# A nanobody interface on phosphoheptose isomerase

The target was phosphoheptose isomerase, a sugar-phosphate isomerase from Mycobacterium tuberculosis. The site combined a helical face rich in charged side chains with a partly hydrophobic strand and its neighbouring acidic residues. The binder was a nanobody (VHH) of 117 residues.

Target sequence: MCTARTAEEIFVETIAVKTRILNDRVLLEAARAIGDRLIAGYRAGARVFMCGNGGSAADAQHFAAELTGHLIFDRPPLGAEALHANSSHLTAVANDYDYDTVFARALEGSARPGDTLFAISTSGNSMSVLRAAKTARELGVTVVAMTGESGGQLAEFADFLINVPSRDTGRIQESHIVFIHAISEHVEHALFAPRQ

Starting binder sequence: EVQLVESGGGLVQPGRSLTLSCAASGSIIRFFGMGWYRQAPGKQRELVAAILNDYKYYADSVKGRFTISRDNAKNSIYLQMNSLRPEDTALYYCARVIFSGERARYWGQGTQVTVSS

Here is the predicted structure of the unmutated complex.
């Protein structure tokens, strides 16, 4: 399709997608379950990793910053790492091996059983993300897949799936960031909200 | 990796009840979707019941007769099967379920349920 959409049309569609999410009890329960898993993990000393390409790399590092920084409370950092963020690693591994292994190799060097990987791919078919998810399963790392409607091949490796009900990359990424914020708020509140 | 072991199957008369158990080891299951599948002779495996947090799913053929539950302290799920019918005869499997993809992982070996006079 070559027809440009207006900003109004894009806002109409993002609202429609978010309305579909709001009416999807399974997706909302998955987000809560993911948050609960992260809370238990952090209490046990686990870390959280995230990977994606392009706009999903931006989402990955945004998410890491929510955890290492803070949202609501002045609190200690939580262990989190976006696997694309070391550009020396990224370029060296892509040059010396191939790009498909850049996230998997970073994960293998850092992750331990009980950690969690957020594997972010709007199509669910990005090879570098698939390789990271496969490696995560071999390492005993919980896999959270964040995708578009179909889940793609990535769904096959997931322990949790957030599959946004859209096939449009922009609409999917807009919804992924909403889930990222919701999960981040849930985790921060559970771990650091004042008692009483 | 999680390992799932089903138990509680057997031969029962129509109208009777059974409780299936699925014990998990190697991973804490309380955060994940879990479910029961069954496969009758000559048929494809079908999802019978599933649980995620407080959300429960039941296939239409078993609604009102079967109840899924979870005991997080025992790292186990259960399927209470009441008012059993001959068509409930199948090999019953426990699995980790991803609802949004309707996918199952980490199958157990299964436990046979046979309902006949």
């Amino acid at each position: 399709m070559c027809t440009a959409r207006t900003a109004e049309e894009i806002f109409v569609e993002t609202i429609a997608v978010k309305t579909r999410i709001l009416n999807d009890r399974v997706l909302l329960e998955a987000a809560r379950a993911i948050g609960d898993r992260l809370i238990a993990g952090y209490r046990a000393g686990a870390r959280v990793f995230m990977c994606g390409n392009g706009g999903s790399a931006a989402d990955a590092q945004h998410f890491a910053a929510e955890l290492t920084g803070h949202l609501i409370f002045d609190r200690p950092p939580l262990g989190a790492e976006a696997l694309h963020a070391n550009s020396s690693h990224l370029t060296a591994v892509a040059n010396d091996y191939d790009y498909d292994t850049v996230f998997a190799r970073a994960l293998e060097g850092s992750a331990r059983p009980g950690d969690t990987l957020f594997a972010i791919s709007t199509s669910g078919n990005s090879m570098s993300v698939l390789r990271a998810a496969k490696t995560a399963r071999e390492l005993g790392v919980t896999v959270v897949a964040m995708t578009g409607e179909s889940g793609g091949q990535l769904a096959e490796f997931a322990d949790f799936l957030i599959n946004v009900p859209s096939r449009d990359t922009g609409r999917i990424q807009e919804s992924h960031i909403v889930f990222i914020h919701a999960i981040s708020e849930h985790v921060e509140h559970a771990l650091f909200a004042p008692r009483q | 990796e999680v390992q799932l072991v089903e138990s509680g199957g057997g031969l029962v008369q129509p109208g009777r009840s059974l409780t299936l158990s699925c014990a998990a080891s190697g991973s804490i299951i309380r955060f994940f979707g879990m479910g029961w599948y069954r496969q009758a002779p000559g048929k494809q495996r079908e999802l019978v019941a599933a649980i995620l947090n407080d959300y429960k799913y039941y296939a239409d053929s078993v609604k009102g007769r079967f109840t899924i539950s979870r005991d997080n302290a025992k790292n186990s799920i259960y399927l209470q099967m009441n008012s059993l019918r001959p068509e409930d005869t199948a090999l019953y499997y426990c699995a980790r379920v991803i609802f949004s993809g309707e996918r199952a992982r980490y199958w157990g070996q299964g436990t046979q349920v046979t309902v006949s006079s």

Numbering is sequential along each chain and follows no antibody scheme. All structures and binding effects described here were predicted by computation, and none was measured.

In the starting model, the binder's three recognition loops divided the site. CDR2 lay along the target helix between Arg25 and Arg32, while CDR1 bridged target Asp36, Arg37 and Ala40 to Asp159 and Phe160. CDR3 covered much of the target from Ala155 to Asn163 and also reached Val26 and Arg137. Each candidate was made from, and compared with, the best design so far, called the reference. All mutations were in the binder.

## The helical face and its charged surroundings

The first candidate carried Phe31Lys/Arg96Lys/Tyr106Asp. Phe31 had rested against target Asp36, Arg37 and Ala40, Arg96 had formed a salt bridge with target Asp159, and Tyr106 had hydrogen-bonded to target Arg137. With these mutations in place, predicted binding fell. No reliable pose emerged, and the loss could not be apportioned among three very different changes in chemistry.

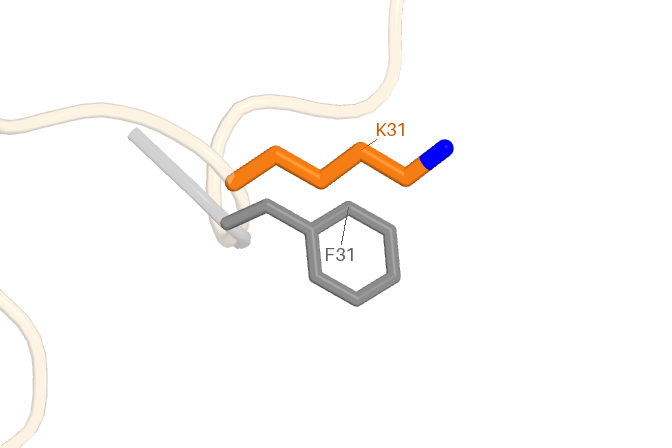
Phe31Lys is overlaid on the new pose, with the old side chain gray and the new one orange; target residues, blue in other close-ups, are too distant to appear. These views use one predicted model apiece and draw its polar contacts as dashes; some don't hold up in repeat predictions, and the text doesn't count them.

Asn53Arg replaced a residue that hydrogen-bonded to both the backbone and the side chain of target Glu29. The variant's predicted affinity probably sank below that of the reference, and its placement became uncertain. Although arginine can pair with glutamate, it was perhaps too long to reproduce the close bonds of a small amide.

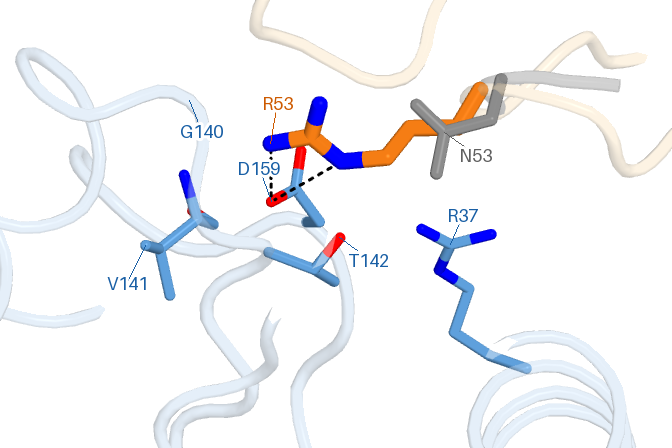
Asn53Arg is overlaid on the new pose near target Arg37, Thr142 and Asp159.

Phe31Asp/Ser100Ile/Arg105His altered the ring lying on the helix, a serine bonded to target Asn163, and an arginine that bonded to the backbone of target Glu156 near the like-charged Arg137. The combination appeared detrimental to modelled binding. The complex was poorly defined; a carboxylate beside target Asp36 and the missing serine hydroxyl were both plausible causes.

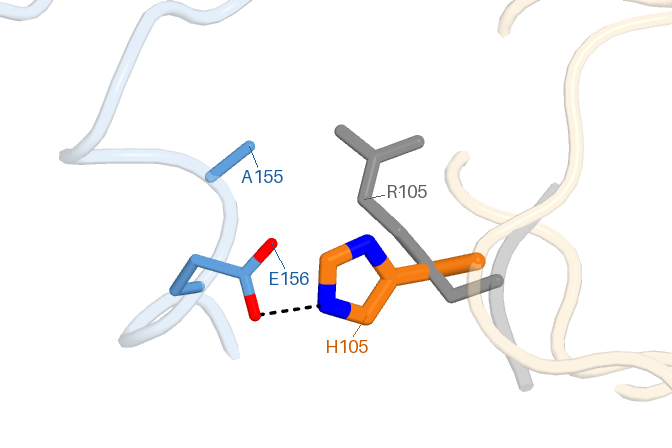
Arg105His is overlaid on the new pose beside target Ala155 and Glu156.

Tyr55Phe removed only the hydroxyl from a ring that lay against target Arg25 and Val26. The prediction, in short, was likely worse binding, with no dependable pose. This suggested that the hydroxyl mattered, although the tyrosine's contacts included no hydrogen bond to explain why.

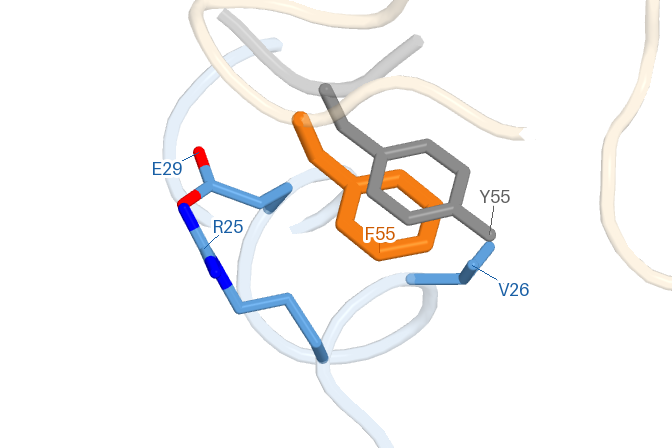
Tyr55Phe is shown with target Arg25, Val26 and Glu29.

## The strand and the loops around it

In Phe32Tyr/Arg105Leu, the phenylalanine had touched target Asp159 and Phe160, and the arginine had engaged target Glu156. The predicted outcome was a loss of affinity, so the starting design remained the reference. Without a trustworthy structure, the effects of the added hydroxyl and the lost arginine could not be separated.

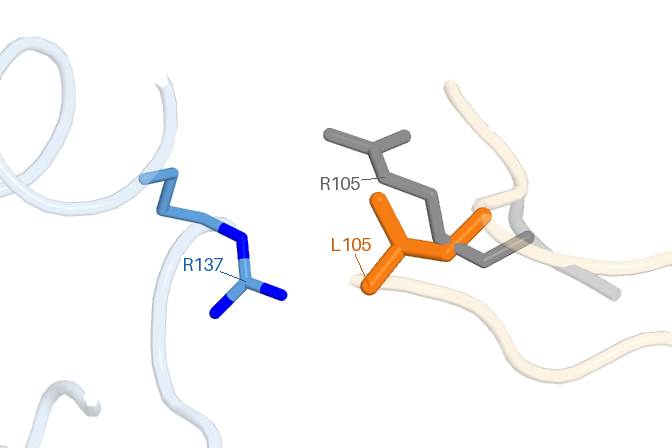
Arg105Leu is overlaid on the new pose near target Arg137.

Ile28Thr/Gly101Leu changed two residues, in CDR1 and CDR3, that had no persistent target contact. With the pair in place, predicted binding rose, and this candidate became the reference. Thr28 still made no steady contact, but Leu101 settled against target Leu161. Elsewhere, binder Phe31 gained target Phe160, binder Tyr55 gained target Glu29, and binder Arg105 bonded to the backbone of target Ala158, while binder Ile98 and Arg103 lost their packing on target Asp159 and Ala155, respectively. Burial of hydrophobic surface between the leucines was a plausible explanation, although neither mutation was tested alone.

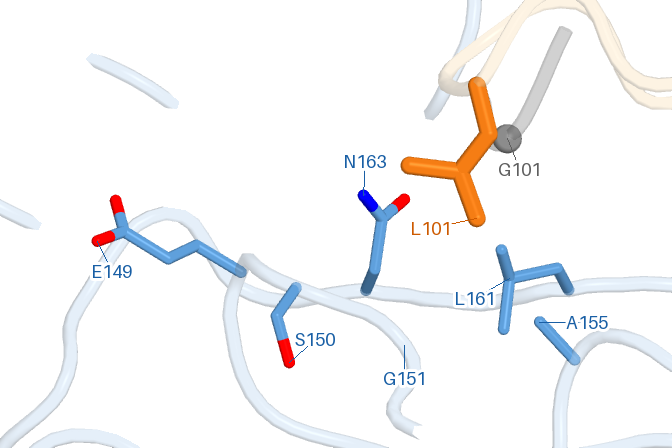
Gly101Leu is shown with target residues including Glu149, Leu161 and Asn163.

Phe32Tyr/Glu102Leu modified the ring beside target Asp159 and Phe160 and removed a glutamate with no steady partner. Its computed affinity probably dropped far below that of the reference. The binder could not be placed with confidence, and the earlier contacts did not explain so large a loss. The glutamate may have supported CDR3 indirectly.

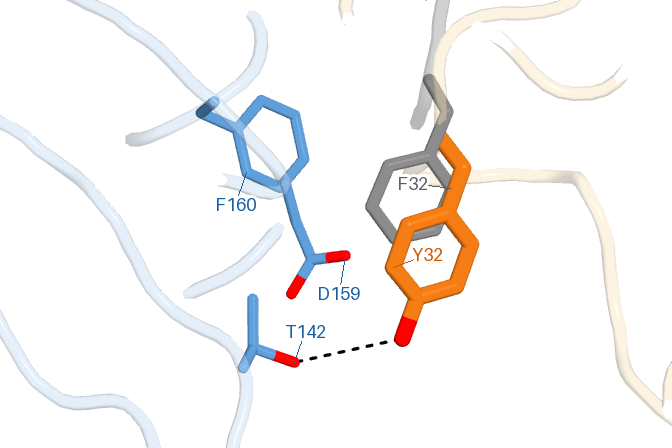
Phe32Tyr is shown with target Thr142, Asp159 and Phe160.

## CDR1 and CDR2 along the helix

Phe31Ile/Leu52Tyr/Tyr55Gln changed three packing residues. Phe31 had spanned the helix and target Phe160, Leu52 had touched target Glu29 and Ala30, and Tyr55 had covered target Arg25, Val26 and Glu29. The set appeared severely detrimental to predicted binding and yielded no credible pose. Removing two rings while inserting another may have spoiled the fit to the helix.

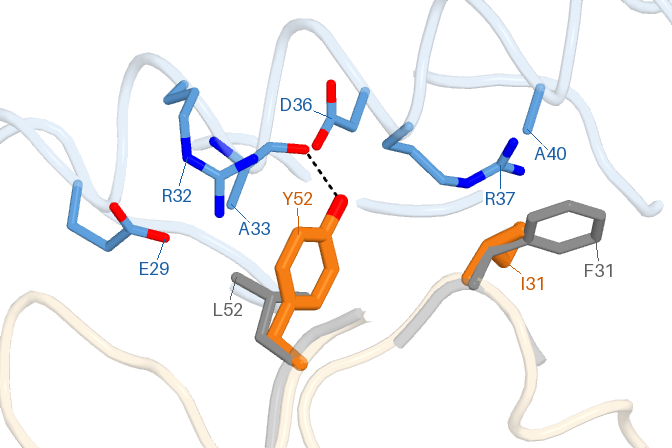
Leu52Tyr and Phe31Ile are overlaid on the new pose near target Glu29, Arg32, Asp36 and Arg37.

Phe31His alone changed the ring that touched target Asp36, Arg37, Ala40 and Phe160. In brief, binding was predicted to be likely worse. His31 retained only target Asp36. Binder Phe32 gained target Arg37 and Thr142, and binder Ile98 regained target Asp159, but CDR2 lost some packing and binder Arg105 lost its bond to target Ala158. The smaller, more polar ring presumably filled the space between helix and strand less well.

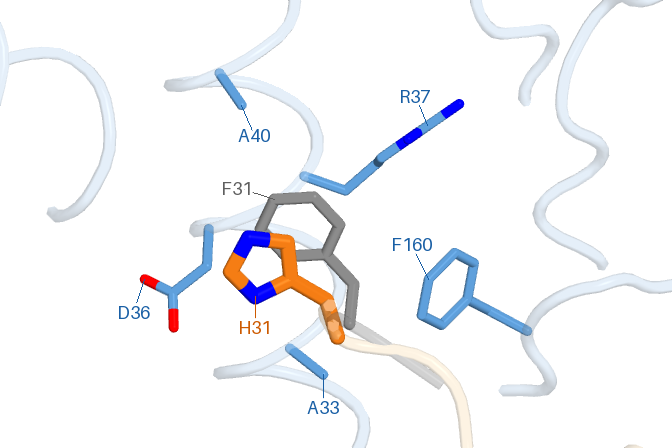
Phe31His is shown with target Ala33, Asp36, Arg37, Ala40 and Phe160.

Asn53Thr/Arg105Val removed two polar side chains. The asparagine had bonded to target Glu29 and touched Arg32; the arginine, still near target Arg137, had bonded to the target backbone at Glu156 and Ala158 and paired with Asp159. The predicted outcome was a large loss of affinity, with the pose unresolved. Threonine may have lacked the reach for both bonds to target Glu29, although valine could also have contributed.

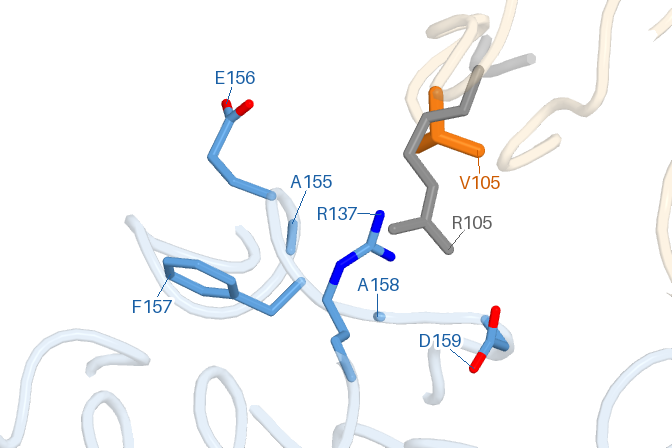
Arg105Val is shown with target Arg137 and the stretch from Ala155 to Asp159.

Phe31Ile/Tyr55Asp/Ile98Leu replaced both rings on the helix and reshaped a side chain lying against target Phe160 and Leu161. With these mutations in place, computed binding fell steeply, and no convincing complex formed. Lost aromatic surface and an acid near target Glu29 were possible reasons, while the effect of Leu98 remained unknown.

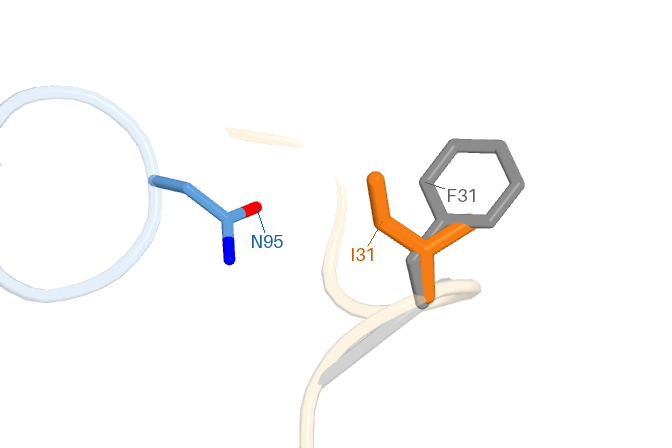
Phe31Ile is overlaid on the new pose near target Asn95.

## The hydrophobic contacts of CDR3 and CDR1

In Ile29Leu/Phe99Leu/Arg105Ser, the isoleucine had lacked a steady contact, the phenylalanine had touched target Val26, and the arginine had bonded to target Glu156, Ala158 and Asp159 beside Arg137. Predicted affinity probably rose above that of the reference, and all three mutations were carried forward. Leu99 kept the contact with target Val26, whereas Leu29 and Ser105 had no lasting partners. The arginine's bonds were thus dispensable in this setting. Relief of charge repulsion may have helped, but earlier candidates lacking that arginine had fared worse, and either leucine might have supplied the gain.

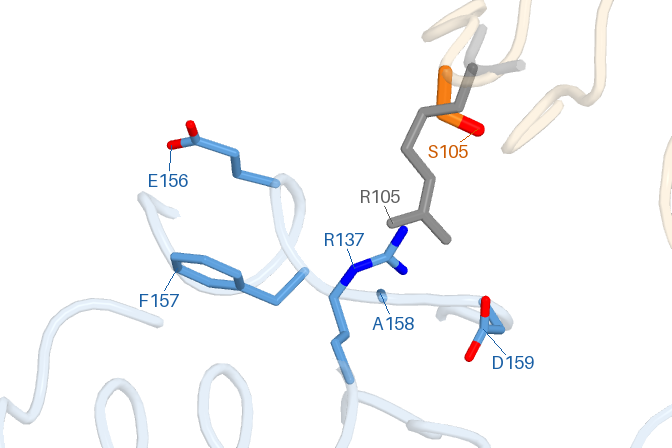
Arg105Ser is shown with target Arg137, Glu156, Ala158 and Asp159.

Phe31Arg/Leu99Phe replaced the ring between the helix and target Phe160 and reverted the leucine on target Val26. The pair appeared strongly detrimental to modelled binding, leaving the binder's position in doubt. Because Phe99 had been accommodated in earlier references, a positive charge beside target Arg37 was the more likely cause.

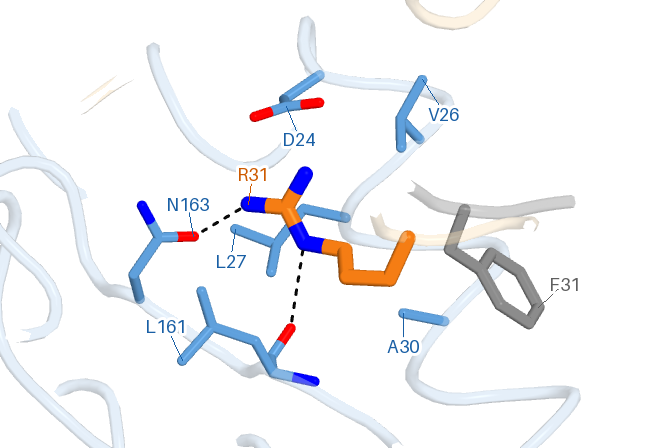
Phe31Arg is overlaid on the new pose near target Asp24, Val26, Leu27 and Leu161.

Ile98Arg/Leu99Phe/Leu101Gly changed the CDR3 residues that together covered target Val26, Asp159, Phe160 and Leu161. The prediction amounted to likely much worse binding, and gave no secure pose. Introducing a charge and removing a leucine side chain may have dismantled the hydrophobic patch around target Leu161.

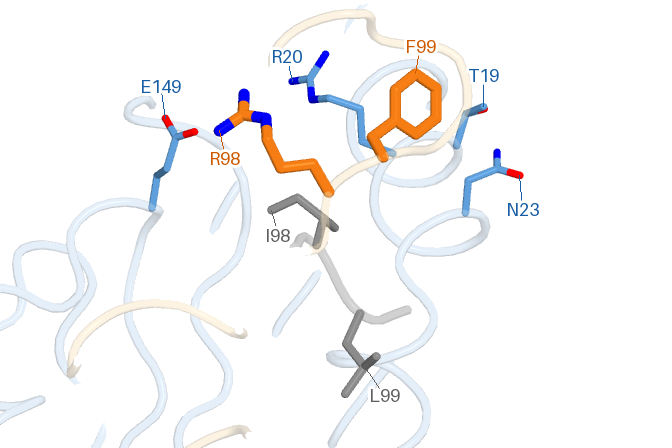
Ile98Arg and Leu99Phe are overlaid on the new pose near target Thr19, Arg20, Asn23 and Glu149.

Phe32Tyr, by itself, added a hydroxyl to the ring against target Asp159 and Phe160. The predicted outcome was a gain of affinity, and the candidate became the reference. Tyr32 packed only against target Phe160, binder Ile98 exchanged target Phe160 for Ala158, and binder Tyr55 lost target Glu29. No new hydrogen bond explained the gain, although a hydroxyl might suit this partly polar edge. The two earlier losses involving Phe32Tyr therefore probably reflected the accompanying mutations or the different background.

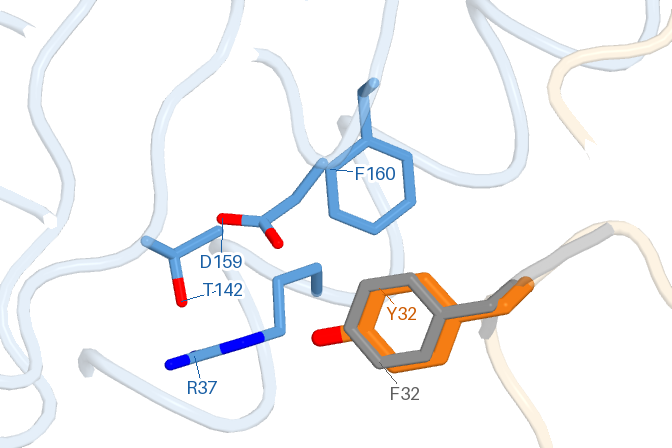
Phe32Tyr is shown with target Arg37, Thr142, Asp159 and Phe160.

## Polar contacts and the interface rim

Tyr32Phe/Asn53Ser reverted the ring on target Phe160 and shortened the residue that held target Glu29 and touched Arg32. With both in place, predicted binding fell. Phe32 regained target Asp159, and Ser53 bonded to the side chain of target Glu29 but not its backbone. Binder Asp54 lost its salt bridge to target Arg32, although binder Glu1 gained one to target Arg137 and some packing returned elsewhere. A looser CDR2 may have added to the cost of undoing a favourable mutation.

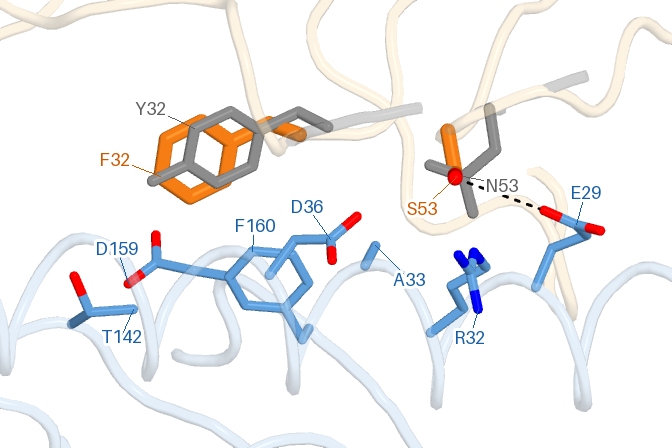
Asn53Ser and Tyr32Phe are shown with target Glu29, Arg32, Asp159 and Phe160.

Phe31Trp/Ser100Leu enlarged the ring between helix and strand and replaced the serine bonded to target Asn163. The variant's computed affinity probably sank far below that of the reference, and no reliable arrangement was found. Tryptophan may have been too bulky, and leucine had no hydroxyl to offer, but neither effect was isolated.

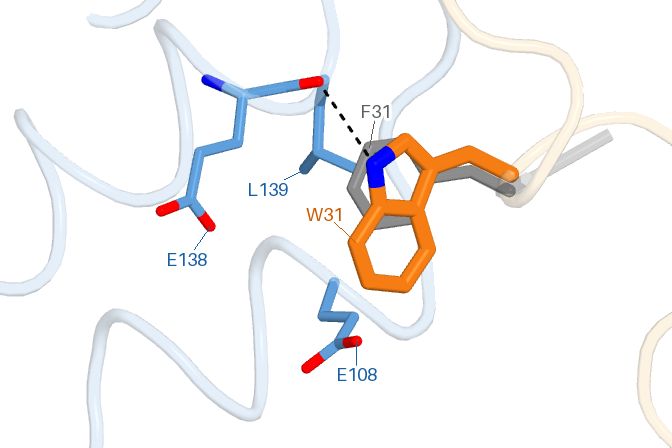
Phe31Trp is overlaid on the new pose near target Glu108, Glu138 and Leu139.

Tyr57Lys changed a CDR2 residue with no consistent target contact. It appeared highly detrimental to predicted binding, and the pose became indeterminate. Direct contacts offered no explanation; the tyrosine may have helped to maintain the shape of the binding surface.

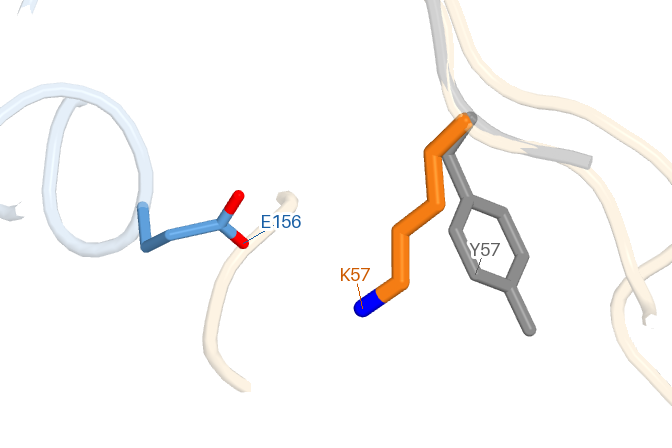
Tyr57Lys is overlaid on the new pose near target Glu156.

In Leu52Lys/Tyr55Trp/Arg103His, the leucine had rested on target Glu29 and Ala30, the tyrosine had covered target Arg25 and Val26, and the arginine had only grazed target Ala155 and Glu156. In short, much worse binding was expected, with no well-defined complex. Disturbed packing along the helix seemed a likelier cause than loss of the marginal arginine contact.

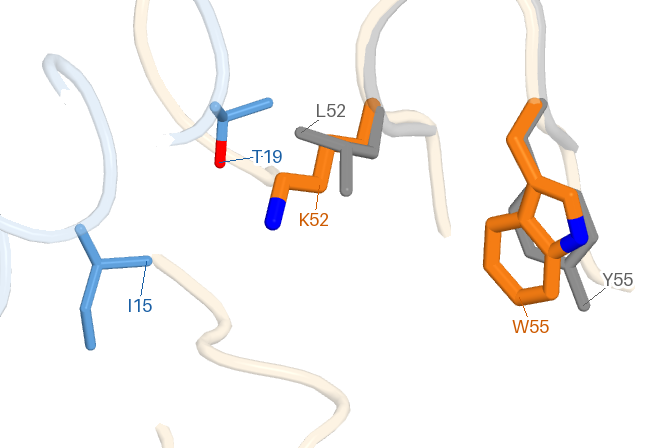
Leu52Lys and Tyr55Trp are overlaid on the new pose near target Ile15 and Thr19.

## The interface as a whole

The best design carried Ile28Thr/Ile29Leu/Phe32Tyr/Phe99Leu/Gly101Leu/Arg105Ser. It was predicted to bind far better than the starting nanobody, and its interface was modelled with confidence.

Final binder sequence: EVQLVESGGGLVQPGRSLTLSCAASGSTLRFYGMGWYRQAPGKQRELVAAILNDYKYYADSVKGRFTISRDNAKNSIYLQMNSLRPEDTALYYCARVILSLERASYWGQGTQVTVSS

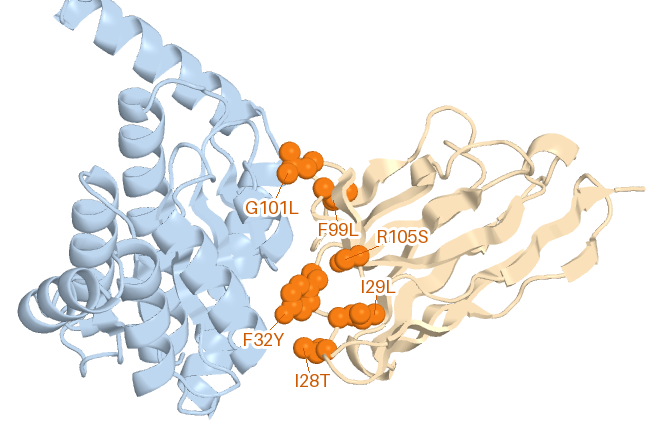
The final complex is shown with the target pale blue, the binder pale orange and the side chains that differ from the start as orange spheres.

Along the helix, the predictions favoured keeping the binder's original chemistry. This meant phenylalanine at 31 to bridge target Asp36, Arg37, Ala40 and Phe160, asparagine at 53 to hold target Glu29, and tyrosine at 55 against target Arg25 and Val26. Each was supported by a single-mutation comparison. Binder Leu52 and the salt bridge from binder Asp54 to target Arg32 completed this face.

Toward the strand, the predictions favoured tyrosine at binder position 32 against target Phe160. The best design also placed aliphatic side chains at 98 and 101 over target Leu161 and at 99 on target Val26. Around them, binder Arg96, Ser100 and Tyr106 provided polar partners for target Asp159, Asn163 and Arg137, respectively, and a neutral serine sufficed at 105. These CDR3 preferences were less certain because they rested on combined mutations.

The predictions argued against altering the size or polarity of binder residues 31, 53 and 55, and against combinations that put charges at packing positions such as 52 and 98. They also favoured retaining binder Tyr57, which showed that a residue without a steady target contact was not necessarily free to change.